The target is a GP-PDE domain-containing protein.

Target sequence: MTERIRHPYLDHPGPIAFAHRGGTANGLENTARQFRRAVEAGYRYIETDVHTTRDGRLVAFHDATLDRVTDGTGRIADLPWRDVARARVAGEEPVPLFEELLETFPEVRWNVDVKAEAALLPFLDLVGRTGSWDRICLGSFSEARVVRAQRLAGPRLATSYGTRGC

Starting nanobody, numbered sequentially along its chain: QVQLQESGGGLVQPGGSLRLSCAASGFTSNIRLMYWVRQAPGEGREWVSVIFFASGTTYYADSVKGRFTIARDNVKNTLYLLMDSLKSDDTAVYYCAAMEVDVDLDKATDHWGQGTQVTVSS

Modelled complex:
Amino acid sequence: MTERIRHPYLDHPGPIAFAHRGGTANGLENTARQFRRAVEAGYRYIETDVHTTRDGRLVAFHDATLDRVTDGTGRIADLPWRDVARARVAGEEPVPLFEELLETFPEVRWNVDVKAEAALLPFLDLVGRTGSWDRICLGSFSEARVVRAQRLAGPRLATSYGTRGC
Amino acid sequence: QVQLQESGGGLVQPGGSLRLSCAASGFTSNIRLMYWVRQAPGEGREWVSVIFFASGTTYYADSVKGRFTIARDNVKNTLYLLMDSLKSDDTAVYYCAAMEVDVDLDKATDHWGQGTQVTVSS
Repeated sequence: MTERIRHPYLDHPGPIAFAHRGGTANGLENTARQFRRAVEAGYRYIETDVHTTRDGRLVAFHDATLDRVTDGTGRIADLPWRDVARARVAGEEPVPLFEELLETFPEVRWNVDVKAEAALLPFLDLVGRTGSWDRICLGSFSEARVVRAQRLAGPRLATSYGTRGC
Repeated sequence: QVQLQESGGGLVQPGGSLRLSCAASGFTSNIRLMYWVRQAPGEGREWVSVIFFASGTTYYADSVKGRFTIARDNVKNTLYLLMDSLKSDDTAVYYCAAMEVDVDLDKATDHWGQGTQVTVSS
């Protein structure tokens, strides 16, 4: 019996190491600055988290609310992008749009933790529109969300359950 | 409570056309996506086509791309599937589905219609 062909996301020479949220030092998790630092340090696999705004824009962010790590307040899903865009992580860095991260870091393969049910469909739509299937692994602690993603995207989408690598 | 009712199925010759309709009723304000799935006898369910409500973007399975068109009438809360150039392989029960997302409860719910039979035979 031949081995199954691995998804292109995992087709990388050598061991795979992930930068979690781009690095959490200095309170700048999930920012373009931290993602750039991870790439400069040699990472090619980065873990991030996504939420969607009320108007459907997908942002890299861990918590459901802005309050812990930014100068903004409120639940991201309840805010339009224009309000989230004004918040600053640690008072310094904007909350990034995940679409912009895909463009800015073309060398990166992302492990993306979809943090809310509301973010799943915007995430799948973005990956489809950008043709980024080979660079994306969807993660989630929700088995139901992973199964739904697999049903909607098929074998094009690499997935993992929990925090394990893809 | 969302309810979905399909119609428009029937018997058609190869090369023919059908238009399926799916009327949505109930509390539809949280529906984020509607889609079509089909199931041939003895087969698993096959995803056919989807329309994303926020973007209006549509996607199709490779097996139907170029032959099927999904469309939505927001005023009538009705989803359509226009099927052209039908082949025997398209014979299946076609199900309409809607995905509801409750942001406050962080919960997604799929709603399904009863299905409508499409039979393509010479």

All structures and binding outcomes here are computed predictions, not measurements.

## Mutant 1

Q: What does p.Met99Val in the binder's CDR3 do?

A: It ranks far better and becomes the working design. Like methionine, valine rests against target Leu121 and Arg148, where its compact shape may fit more easily. Binder Trp112 gains contact with target Arg151, although salt bridges to target Arg75 and Arg145 disappear.

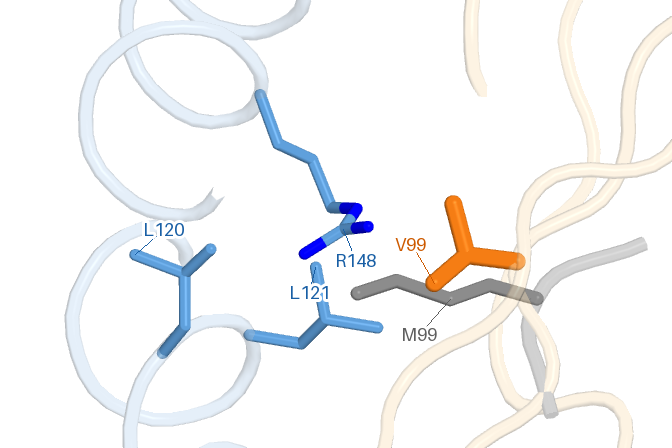
Mutation p.Met99Val, old side chain gray and new orange, with target Leu120, Leu121 and Arg148 in blue. Throughout, dashed lines are the polar contacts of just the one model drawn; a bond that most other predictions lack is treated as absent in the text.

## Mutant 2

Q: How do p.Val99Lys and p.Asp104Trp fare together in CDR3?

A: The modelled interaction gets far weaker, so neither is kept. No reliable pose emerges. Tryptophan removes a negative charge near target Asp78, while lysine would bring a positive one beside target Arg148. Repulsion there is plausible, but neither mutation is tested alone.

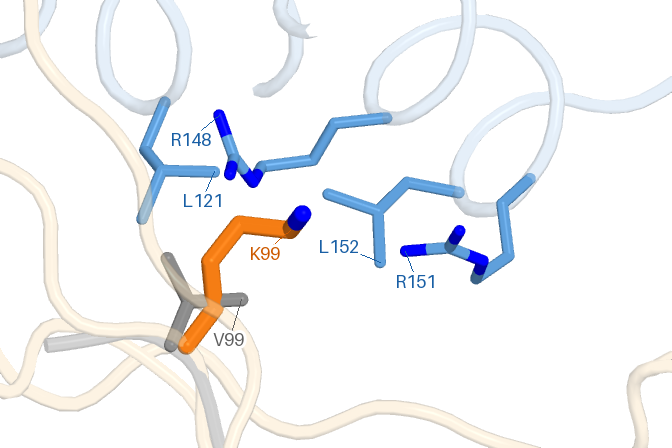
Mutation p.Val99Lys laid onto the earlier pose, near target Leu121, Arg148 and Arg151.

## Mutant 3

Q: What follows from p.Arg32Lys in CDR1 with p.Thr57Asn in CDR2?

A: The pair ranks better, and both join the working design. The old residues only graze the target, whereas binder Lys32 lies against target Leu121 and binder Asn57 hydrogen-bonds to target Asp125. Binder Ala108 also gains a backbone hydrogen bond to target Arg148. Either mutation could be responsible.

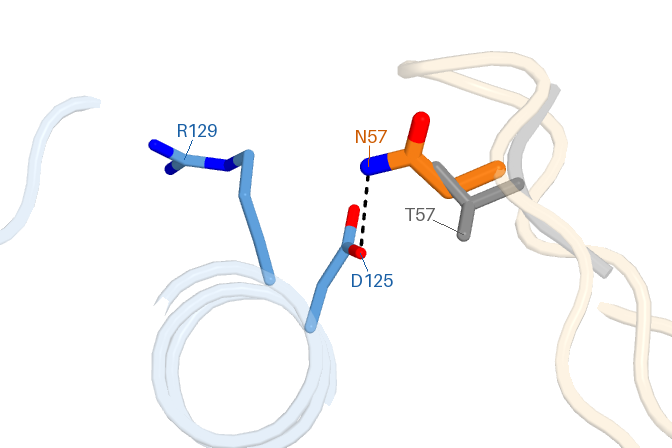
Mutation p.Thr57Asn beside target Asp125 and Arg129.

## Mutant 4

Q: What is the effect of p.Val103Asn in CDR3?

A: It ranks worse, so valine stays. Binder Val103 contacts target Ala118 and makes a backbone hydrogen bond to target Arg75; asparagine hardly reaches either. A nonpolar side chain probably suits alanine's methyl group and helps position the binder's loop.

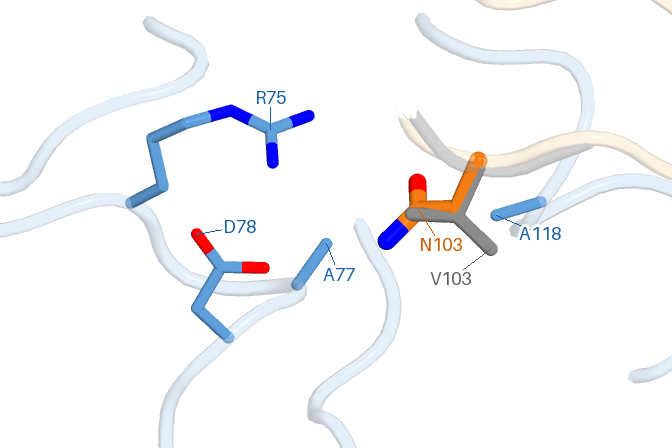
Mutation p.Val103Asn with target Arg75 and Ala118.

## Mutant 5

Q: What happens when p.Asp106Arg reverses a CDR3 charge?

A: The mutant ranks far worse and is set aside. Aspartate hydrogen-bonds to the backbone of target Glu117; with arginine, the binder cannot be placed confidently. A long, positive side chain presumably cannot replace a short hydrogen-bond acceptor.

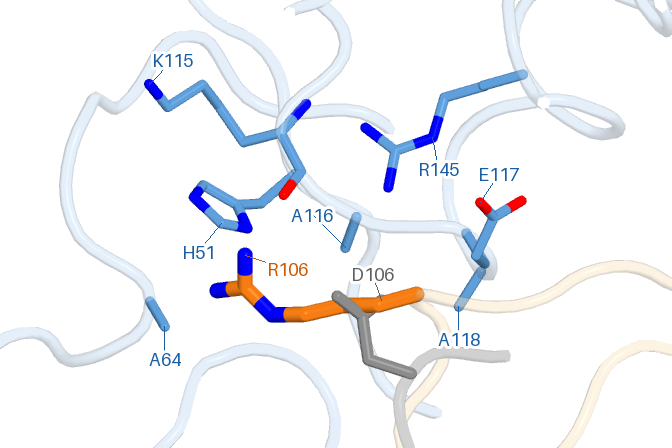
Mutation p.Asp106Arg laid onto the earlier pose, near target Ala116, Glu117 and Arg145.

## Mutant 6

Q: How does CDR3 respond to p.Val99Trp plus p.Ala108Asp?

A: The predicted interaction becomes much weaker, and both are dropped. The pose is uncertain. Tryptophan may crowd valine's place against target Leu121 and Arg148, while aspartate may repel target Glu117, which alanine touches. Their effects cannot be separated.

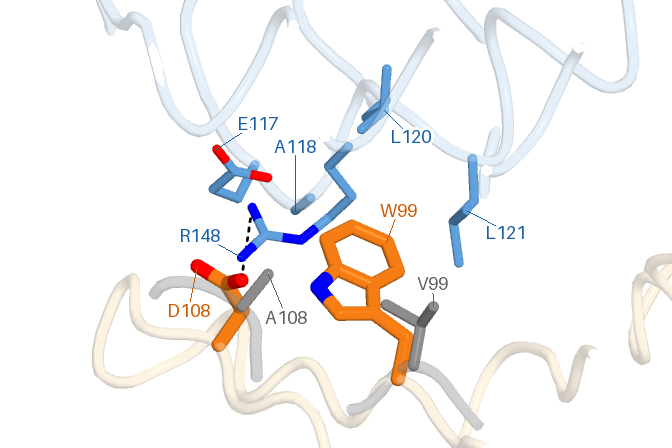
Mutations p.Val99Trp and p.Ala108Asp with target Glu117, Leu121 and Arg148.

## Mutant 7

Q: Where does p.Tyr59Leu in CDR2 rank?

A: It ranks worse than the working design, which keeps tyrosine. Binder Tyr59 hydrogen-bonds to target Asp125 and to the backbone at target Asp125 and Arg129. Leucine retains contact with target Gly128 and reaches target Trp133, but has no hydroxyl. The new contacts apparently do not repay the lost bonds.

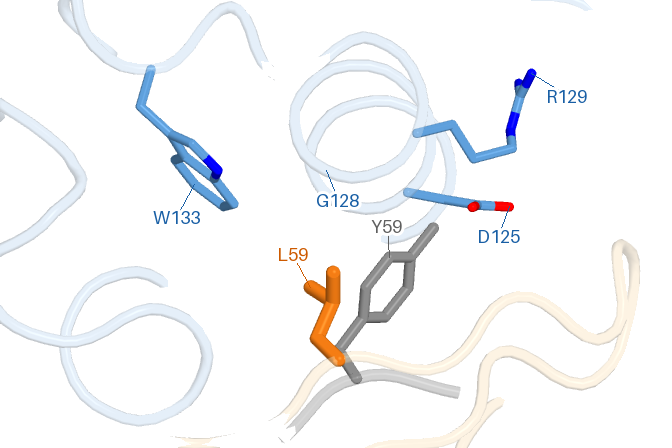
Mutation p.Tyr59Leu among target Asp125, Gly128, Arg129 and Trp133.

## Mutant 8

Q: What comes of pairing p.Lys107Ile with p.Ala108Glu in CDR3?

A: This mutant ranks far worse and is not kept. It yields no dependable pose. In the working design, binder Lys107 only brushes target Glu117, while binder Ala108 sits against it. Placing acid beside acid is a possible cause, though isoleucine may contribute.

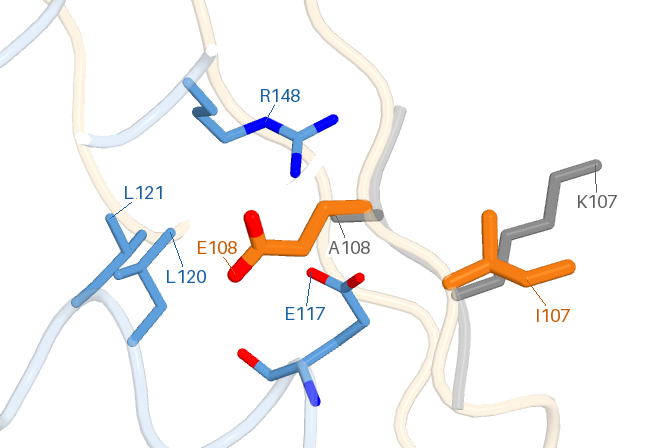
Mutations p.Lys107Ile and p.Ala108Glu laid onto the earlier pose, near target Glu117 and Arg148.

## Mutant 9

Q: What do p.Ser55Gly in CDR2 and p.Asp106Asn in CDR3 do together?

A: They make the modelled interaction far weaker, and neither carries forward. Serine's hydrogen bond to target Asp125 goes, as does aspartate's to the backbone of target Glu117. The binder shifts, losing packing against target Arg151 and Leu152. Either lost bond may have helped hold the pose.

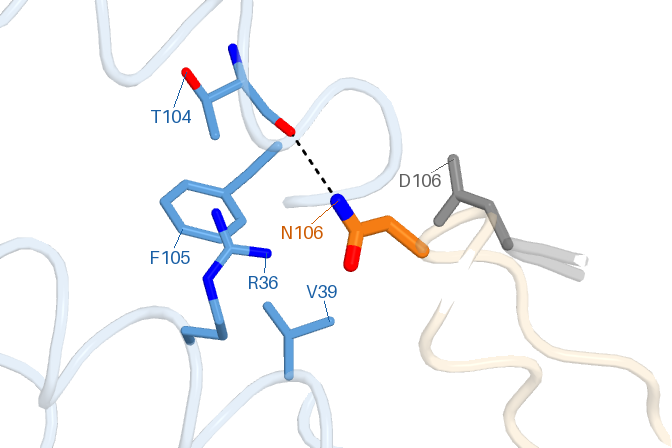
Mutation p.Asp106Asn, with the old binder laid onto the new pose, near target Arg36, Val39 and Thr104.

## Mutant 10

Q: How does p.Leu33Ala in CDR1 compare?

A: It ranks better and enters the working design. Alanine keeps leucine's contact with target Leu121 but gives up target Leu152. Binder framework residue Trp47 now meets target Ala153 and Gly154, and binder Asn57 settles against target Asp125. The smaller side chain may let its neighbours approach more closely.

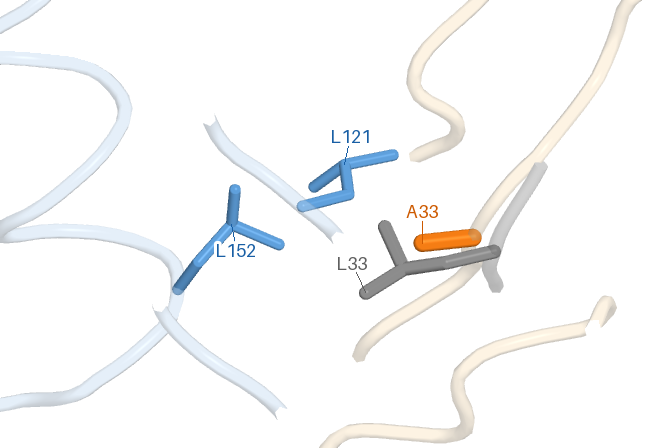
Mutation p.Leu33Ala beside target Leu121 and Leu152.

## Mutant 11

Q: What does p.Tyr59Glu do in CDR2?

A: The ranking is about the same, and tyrosine stays. Glutamate loses the hydrogen bonds to target Asp125 and Arg129, still touches target Gly128, and forms a salt bridge with target Arg156. That bridge may supply compensation that leucine cannot.

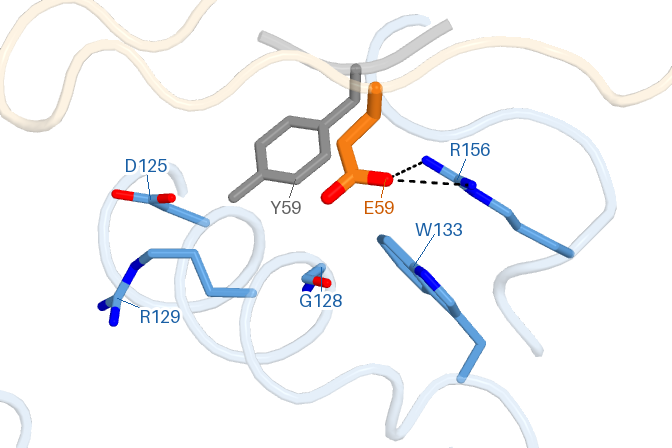
Mutation p.Tyr59Glu with target Asp125, Gly128, Arg129 and Arg156.

## Mutant 12

Q: What results from p.Asp110Gln in CDR3?

A: The modelled interaction gets far weaker, so aspartate remains. Binder Asp110 forms salt bridges with Arg148 and Arg151 on a target helix, and neutral glutamine merely skims them. Negative charge appears important opposite these arginines.

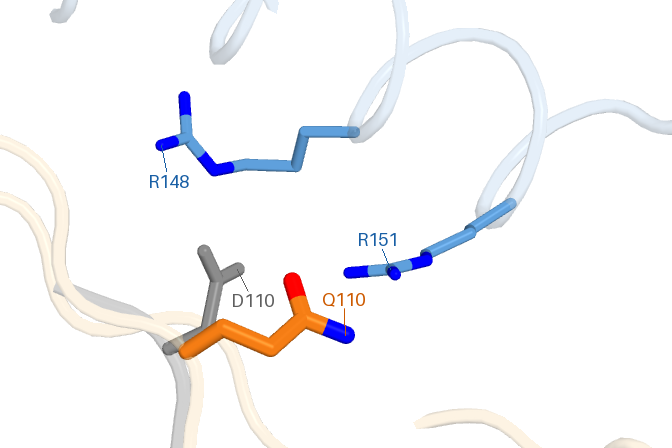
Mutation p.Asp110Gln with target Arg148 and Arg151.

## Mutant 13

Q: How do p.Val103Leu and p.Asp106Pro fare in CDR3?

A: Together they rank worse and are left behind. Leucine loses valine's backbone hydrogen bond to target Arg75, and proline loses aspartate's bond to the backbone of target Glu117. Packing around target Ala116, Ala118 and Leu121 also loosens. Extra bulk or a constrained backbone could be unsettling the loop.

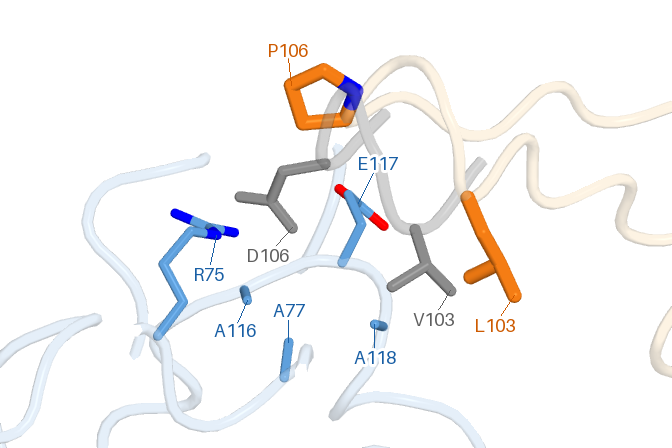
Mutations p.Val103Leu and p.Asp106Pro with target Arg75, Ala116, Glu117 and Ala118.

## Mutant 14

Q: What happens with p.Ala108Val in CDR3?

A: The predicted interaction weakens, and alanine is retained. Valine still touches target Glu117 and adds packing and a backbone hydrogen bond to target Arg148. However, binder Val99 loses contact with that arginine, and binder Val103 with target Ala118, suggesting that the added bulk displaces neighbours.

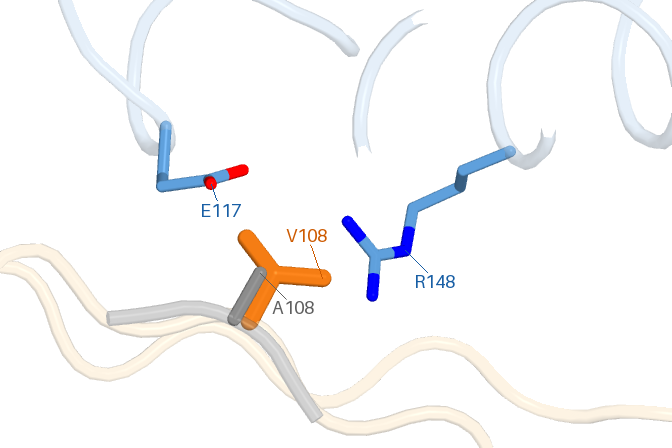
Mutation p.Ala108Val beside target Glu117 and Arg148.

## Mutant 15

Q: Where does p.Ser55Arg in CDR2 rank?

A: It ranks roughly level with the working design, which is unchanged. Serine's hydrogen bond to target Asp125 gives way to packing against target Arg129, despite the like charges. Binder Ala108 gains contacts with target Arg148, so gains and losses may cancel.

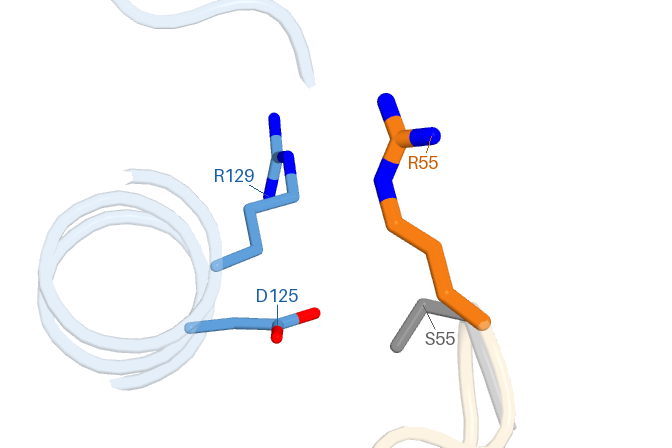
Mutation p.Ser55Arg with target Asp125 and Arg129.

## What the predictions favor

The best design overall is mutant 10, carrying p.Arg32Lys, p.Leu33Ala, p.Thr57Asn and p.Met99Val. It ranks far better than the start, and its interface is predicted with confidence.

Its sequence: QVQLQESGGGLVQPGGSLRLSCAASGFTSNIKAMYWVRQAPGEGREWVSVIFFASGNTYYADSVKGRFTIARDNVKNTLYLLMDSLKSDDTAVYYCAAVEVDVDLDKATDHWGQGTQVTVSS

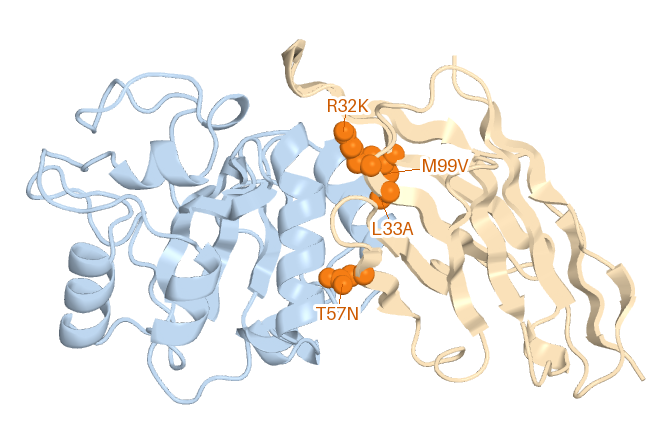
The whole final complex, target pale blue and binder pale orange, with side chains that differ from the start as orange spheres.

The predictions favor compact nonpolar side chains, binder Ala33 and Val99, against the helical surface around target Leu121, alongside binder Lys32 and Phe52. In CDR3, they favor an acid at binder position 110 facing target Arg148 and Arg151, binder Asp106 at the backbone of target Glu117, and binder Val103 against target Ala118.

Around target Asp125, the preferred design offers hydrogen bonds from binder Ser55, Asn57 and Tyr59. This region has some latitude: arginine at binder position 55 or glutamate at 59 finds other contacts and ranks similarly.

On the binder, the predictions argue against leucine at 59, asparagine at 103, arginine at 106, enlarging Ala108 and neutralizing Asp110. Bulky or positive residues at 99 and acids at 108 also look unfavorable, although that evidence comes only from paired mutations.